The target was a bacterial FAS1-like dehydratase domain-containing protein.

Target sequence: MVDQSAVGRRFTPVTAHVEAGRLRYFLDTLGETNPVYRDTTAAKAAGLAAPPIPPTYLFCLEMLDNEKPFEFLEALEIDLGRVLHGEQSFTYHAPVMVGDTLTFSPQVTSVADKKGGAMTLIGVETTVTNQHGVHVADTTRTIVVRNG

Starting minibinder sequence: SPYLALRFRFRLAKDPDGRPRLTGIEDLDGGWRLVDVRPVEETPEVVTFLAKLENRNGDVLPFLVPVPKNADFAW

Predicted structure:
Amino acid sequence: MVDQSAVGRRFTPVTAHVEAGRLRYFLDTLGETNPVYRDTTAAKAAGLAAPPIPPTYLFCLEMLDNEKPFEFLEALEIDLGRVLHGEQSFTYHAPVMVGDTLTFSPQVTSVADKKGGAMTLIGVETTVTNQHGVHVADTTRTIVVRNG
Amino acid sequence: SPYLALRFRFRLAKDPDGRPRLTGIEDLDGGWRLVDVRPVEETPEVVTFLAKLENRNGDVLPFLVPVPKNADFAW
């Protein structure tokens, strides 16, 4: 079982590129029609240099180029069949736009037992920096692991 | 200071066949409501759902939510 010694553990950073074609495919699948995400002129009218990502696309970017999105669970020796996915947060400090290159740097920030040790809650915080070294976002997620 | 901050809670269930379902995404700060969810990708271990949330202005917020097939859901 995962215990407090996992706190501070880091995993290999993931690099993702915000490509217009991939974003367009994603937006088409969703039925999202707002031109701000597709059209540089519309983005500039909204005060941006290029089309921005939709806010939760950040999570997709981390996952899309990660061939094993649960590899950190394997590294922590967590049985995937015991994993419950509870909460996520996304905090942006700067805009993220088409053309950016992002680096996702995950770290375990908390481990807590709940319900008398029937569950373990694992907090993971991911720092996101762009091609200029700017800290553009943080994501957090809580991973619930059932013990027993 | 944050430019934008979003917090969500996911609700999961199993259908009678034991397959996972994403039954809700709750915006903990309000303003976004779930209007569509469907499976879009499946591996032997995971079903990935694409979810669509909308605000009162008609803006769309997409989610990709991977759900382990054999997870035991208790909430």

Nothing was measured; all structures and outcomes described here are computed predictions.

In round 1, binding with L4K/L50F/P66V was predicted to worsen relative to the starting design, which served as the reference. The binder's Leu4 had rested on target Pro55 and Tyr92, Leu50 on Phe26 and Leu30, and Pro66 on Phe59 and Phe70. All these sites are largely nonpolar, but the variant could not be placed reliably, and no single substitution could be blamed.

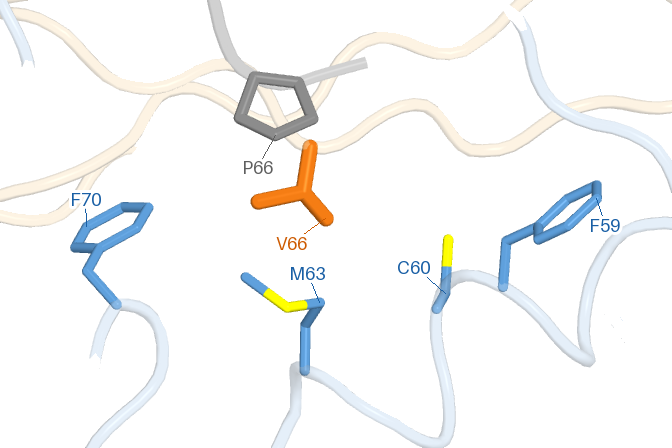
P66V near target Phe59, Met63 and Phe70, with the old side chain in gray, the new one in orange and target residues in blue. Dashes in these pictures mark polar contacts in a single prediction; only those that persist from model to model count as bonds in the text.

Round 2 indicated that R9W would probably leave binding untouched. The binder's Arg9 had formed a salt bridge with target Glu87, whereas tryptophan lay against His85, Gly86 and Glu87. Binder Arg7 took over the salt bridge, which may have offset the loss. The reference was kept.

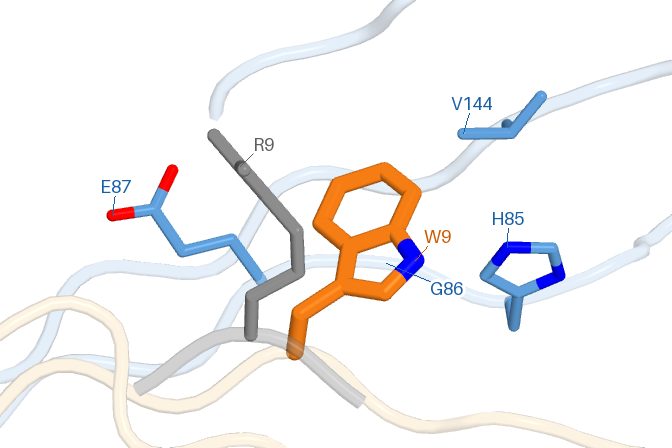
R9W near target His85, Gly86 and Glu87.

In round 3, V60E was computed to be about equivalent to the reference and was not adopted. Binder Val60 had touched target Glu32 and hydrogen-bonded to it through the backbone. Glutamate only grazed Glu32, as might be expected of like charges, yet the loss carried no evident cost.

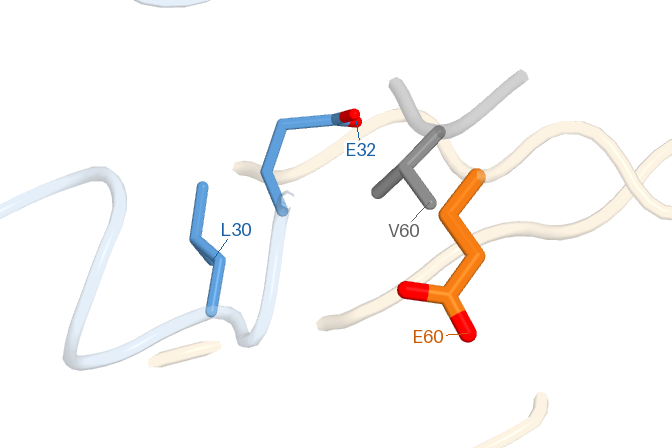
V60E beside target Leu30 and Glu32.

In round 4, R7E rendered the modelled binder less sticky toward the target. Binder Arg7 had only brushed target Gln88 and Ser89, so its contacts did not explain why the variant lacked a dependable pose. Repulsion from the target's nearby Glu87 was one possibility.

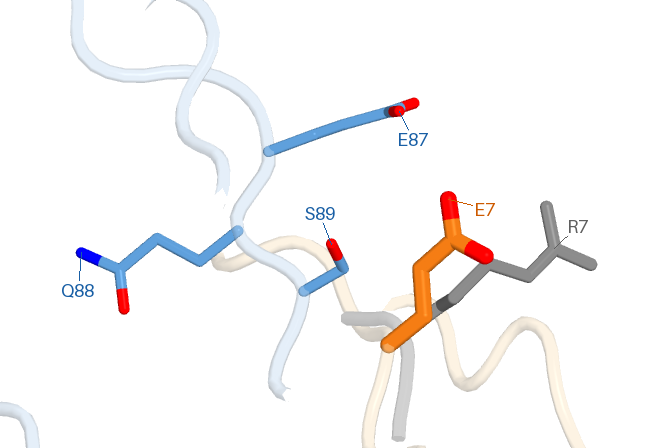
R7E laid onto the earlier design's pose, near target Glu87, Gln88 and Ser89.

With L6V/P66Y/F73L in round 5, predicted binding worsened. Binder Leu6 had contacted target Pro55, Pro66 had met Phe59 and Phe70, and Phe73 had covered Leu84. Smaller side chains at 6 and 73 might have left gaps, or tyrosine might have been crowded, but the variant's placement was too uncertain to tell.

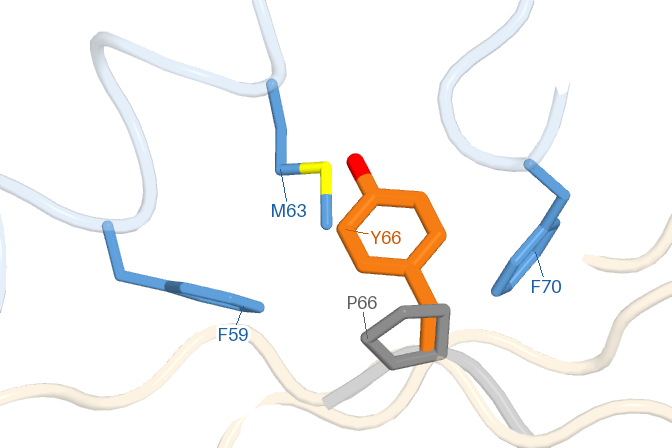
P66Y laid onto the earlier design's pose, near target Phe59, Met63 and Phe70.

If K52R were made, round 6 predicted, binding would hardly change. Binder Lys52 scarcely reached target Leu30, while arginine settled against it. The added contact apparently counted for little, and lysine was retained.

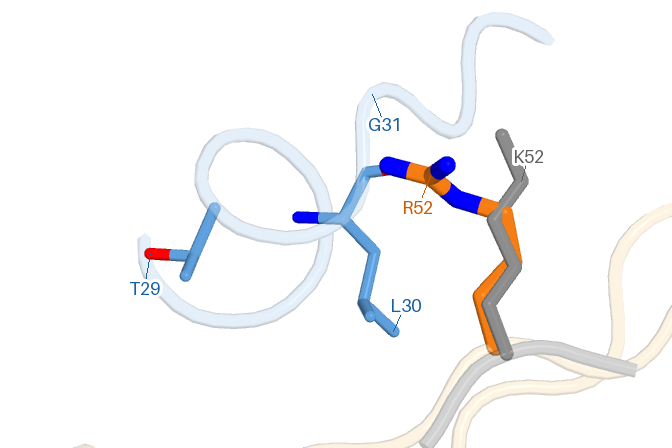
K52R beside target Thr29, Leu30 and Gly31.

Round 7 compared E45W with the reference and predicted similar binding. The binder's loop residue Glu45 had leaned on target Leu80, but tryptophan found no lasting partner. New contacts from binder Trp75 to target Met63, Phe72 and Arg141 may have compensated. The reference stood.

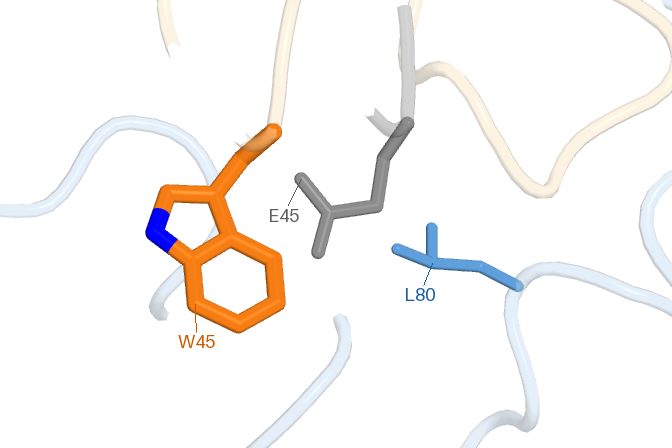
E45W near target Leu80.

In round 8, L28F/D59Q/P66N made the binder less sticky in the prediction. Binder Leu28 had touched target Glu87, and Asp59 had grazed Asn34. Polar asparagine seemed a poor replacement for Pro66 against the target's Phe59 and Phe70, but no trustworthy pose emerged, and Pro66 had not been changed alone.

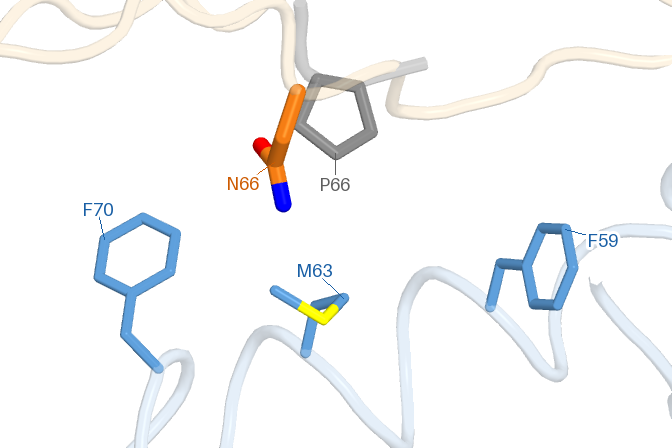
P66N near target Phe59, Met63 and Phe70.

In round 9, binding with L61S was predicted to improve greatly. Leu61, in the binder's fifth strand, had lain against target Pro55 and Thr56. Serine kept the Pro55 contact and hydrogen-bonded to both the backbone and side chain of Thr56, suggesting that a small hydroxyl satisfied polar groups that leucine could not. Binder Trp32 also reached target Pro55 and binder Phe63 reached Phe59, although binder Leu50 left Leu30. This variant became the reference.

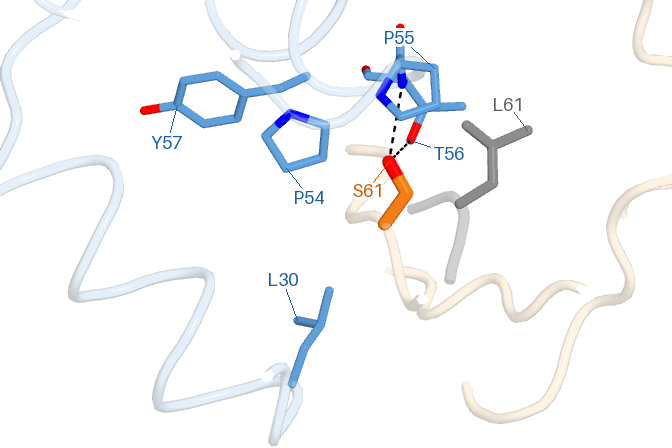
L61S among target Pro54, Pro55, Thr56 and Tyr57.

Round 10 predicted that R7G/F8G/P62M would severely compromise binding. Binder Arg7 had contacted target Ser89, and Phe8 had met Thr56 and Phe90 while pairing with the Gln88 backbone. Binder Pro62 had nestled among target Phe26, Leu30, Pro54, Tyr57 and Cys60. Glycines could have loosened the first strand, and methionine might have fitted the pocket poorly, but there was no reliable pose to inspect.

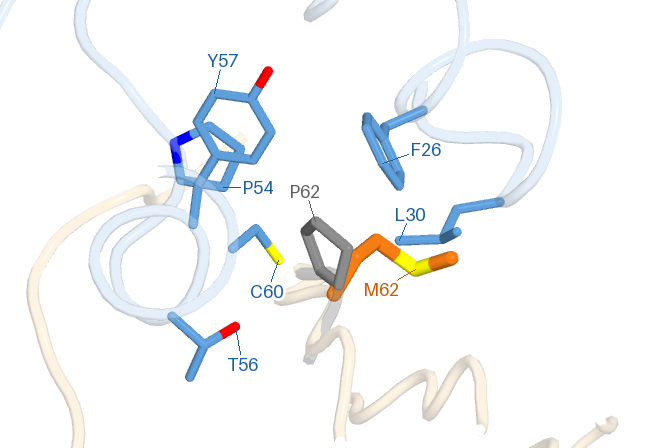
P62M laid onto the earlier design's pose, among target Phe26, Leu30, Pro54, Tyr57 and Cys60.

In round 11, R9L/R38T/P62H was computed to bind far more weakly than the reference. Leucine could not replace binder Arg9 in its salt bridge to target Glu87, while binder Arg38 had only skimmed target Thr29. Histidine brought a larger, polar ring to the mostly nonpolar site of binder Pro62. That was a plausible cause, though unproven in a combined variant with no clear placement.

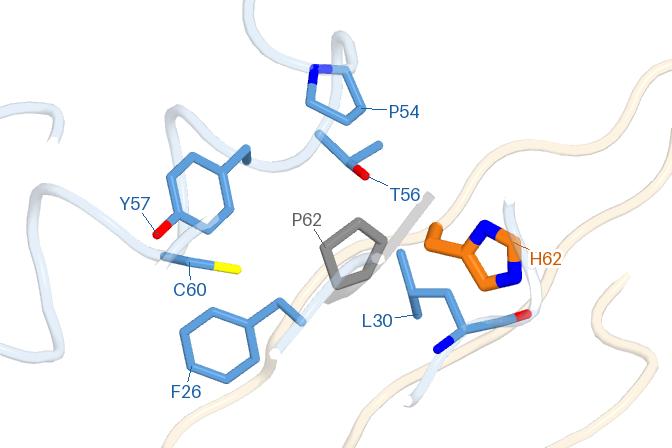
P62H among target Phe26, Leu30, Pro54, Tyr57 and Cys60.

In round 12, V60K rendered the modelled binder stickier. Lysine preserved valine's contacts with target Leu30 and Glu32, including the backbone hydrogen bond, and added Gly31; binder Pro68 also regained target Leu80. A positive charge near Glu32 may have helped, but no salt bridge appeared and glutamate had been tolerated here, so the added packing may have mattered too. V60K joined L61S in the reference.

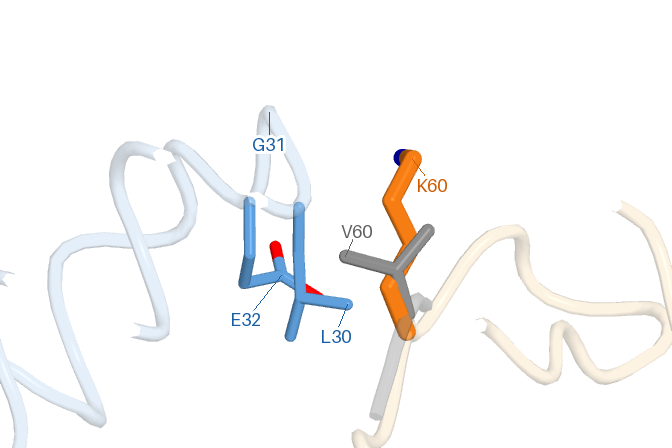
V60K beside target Leu30, Gly31 and Glu32.

With S1Q/L12Y/D72L in round 13, predicted binding improved. Binder Tyr12 kept leucine's contact with target Leu84 and added a hydrogen bond to the His85 backbone, which a leucine side chain cannot make. Binder Leu72 stayed against target Arg146 but gave up aspartate's salt bridge to it and a backbone hydrogen bond with Gly81. Binder position 1 had no stable contact before or after. Tyrosine offered an attractive explanation, but its effect was not isolated. All three substitutions entered the reference.

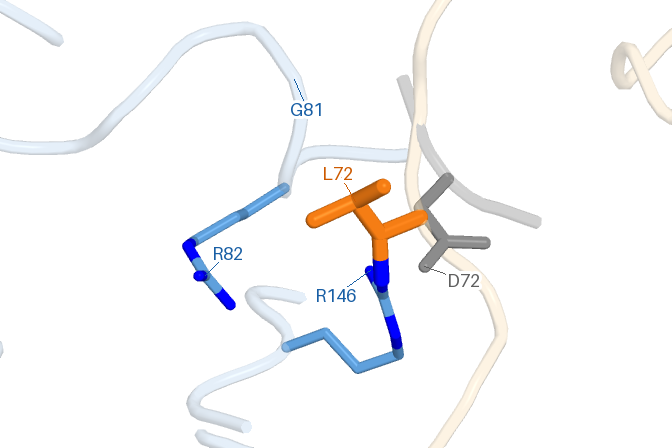
D72L near target Gly81, Arg82 and Arg146.

If E45I/S61D/A74L were made, round 14 predicted, binding would suffer. Binder Ile45 added target Phe70 to the Leu80 contact, Asp61 kept serine's hydrogen bonding to target Thr56, and binder position 74 remained unengaged. Despite gains elsewhere, binder Pro2, Tyr3 and Pro62 lost target Thr91, Pro95 and Tyr57, respectively. Holding a charge against the target's Pro54 and Pro55 may have been costly, though aspartate was not tested alone.

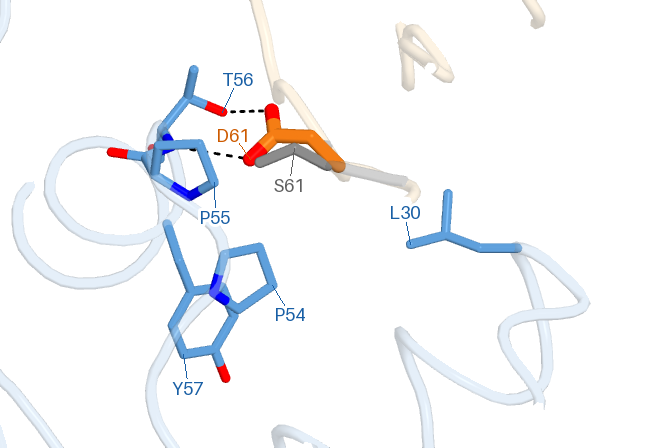
S61D among target Pro54, Pro55, Thr56 and Tyr57.

In round 15, D59V and the reference were about equivalent in predicted binding. Valine removed the like-charge pairing of binder Asp59 with target Glu32, but only grazed Glu32 and Tyr37, and binder Trp75 lost target Met119. These effects may have cancelled, and aspartate stayed.

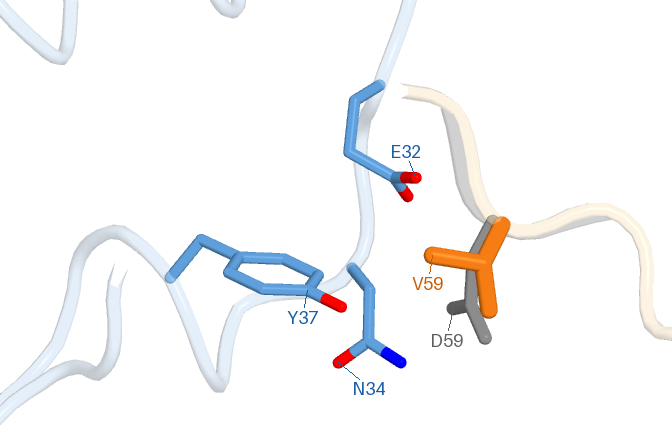
D59V near target Glu32, Asn34 and Tyr37.

In round 16, K52I/K60R/F63W left the modelled binder far less sticky. Binder Ile52 still met target Leu30, while Arg60 gained a hydrogen bond to that residue's backbone but lost Gly31. Binder Trp63 retained target Thr56, Phe59 and Gln88 but lost Phe90. Binder Pro2 and Tyr3 also lost packing along target Thr91 to His93. The larger ring might have displaced the first strand, although the substitutions could not be separated.

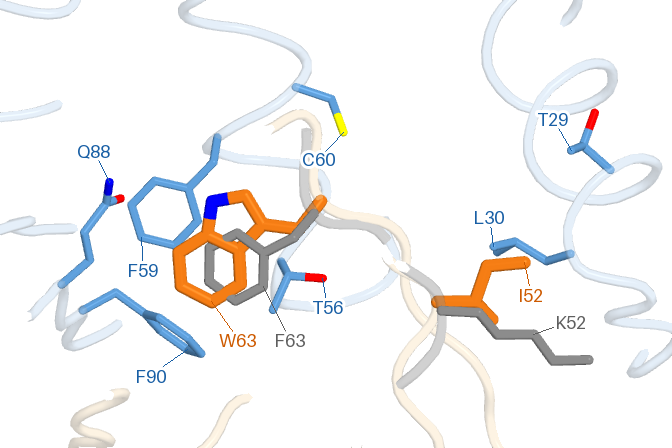
F63W and K52I with target Leu30, Thr56, Phe59, Gln88 and Phe90.

In round 17, binding with L6Y/L50M/F63V was predicted to worsen. Binder Tyr6 added packing against target Phe90 and Tyr92, and Met50 added Thr29. However, binder Val63 reached only target Thr56, abandoning Phe59, Gln88 and Phe90. Binder Pro2 lost target Thr91, and Tyr3 lost its packing and backbone pairing with Tyr92. These losses presumably outweighed the gains.

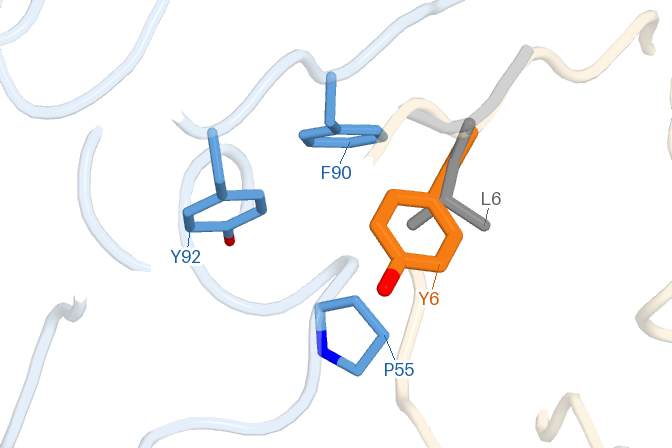
L6Y beside target Pro55, Phe90 and Tyr92.

The best design overall was the reference from round 13, carrying S1Q/L12Y/V60K/L61S/D72L. It was predicted to bind far better than the start, with a confidently modelled interface.

Final sequence: QPYLALRFRFRYAKDPDGRPRLTGIEDLDGGWRLVDVRPVEETPEVVTFLAKLENRNGDKSPFLVPVPKNALFAW

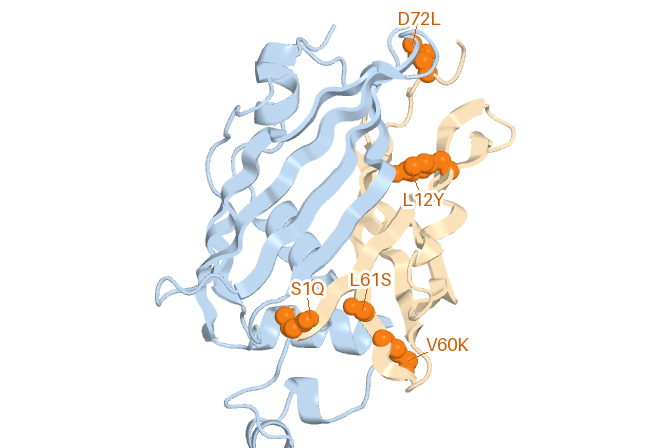
The final complex, with the target in pale blue, the binder in pale orange and side chains that differ from the start as orange spheres.

The predictions favored a binder that engaged this target mainly through two strands. The first paired its backbone with target Gly86 to Tyr92, presenting hydrophobic or aromatic side chains at binder positions 3, 4, 6, 8 and 10, an arginine near target Glu87 and, possibly to advantage, Tyr12 toward target His85. The fifth strand supplied Lys60 beside target Glu32, compact Pro62 in the pocket around target Phe26 and Tyr57, and Phe63 against target Phe59 and Phe90, followed by nonpolar residues at binder positions 64 and 66. The clearest preference was for small, neutral Ser61 hydrogen-bonding to target Thr56.

The predictions disfavored glutamate at binder position 7. Less certainly, since the evidence came from combined substitutions, they argued against glycines in the first strand, aspartate at 61, and replacement of Pro62, Phe63 or Pro66.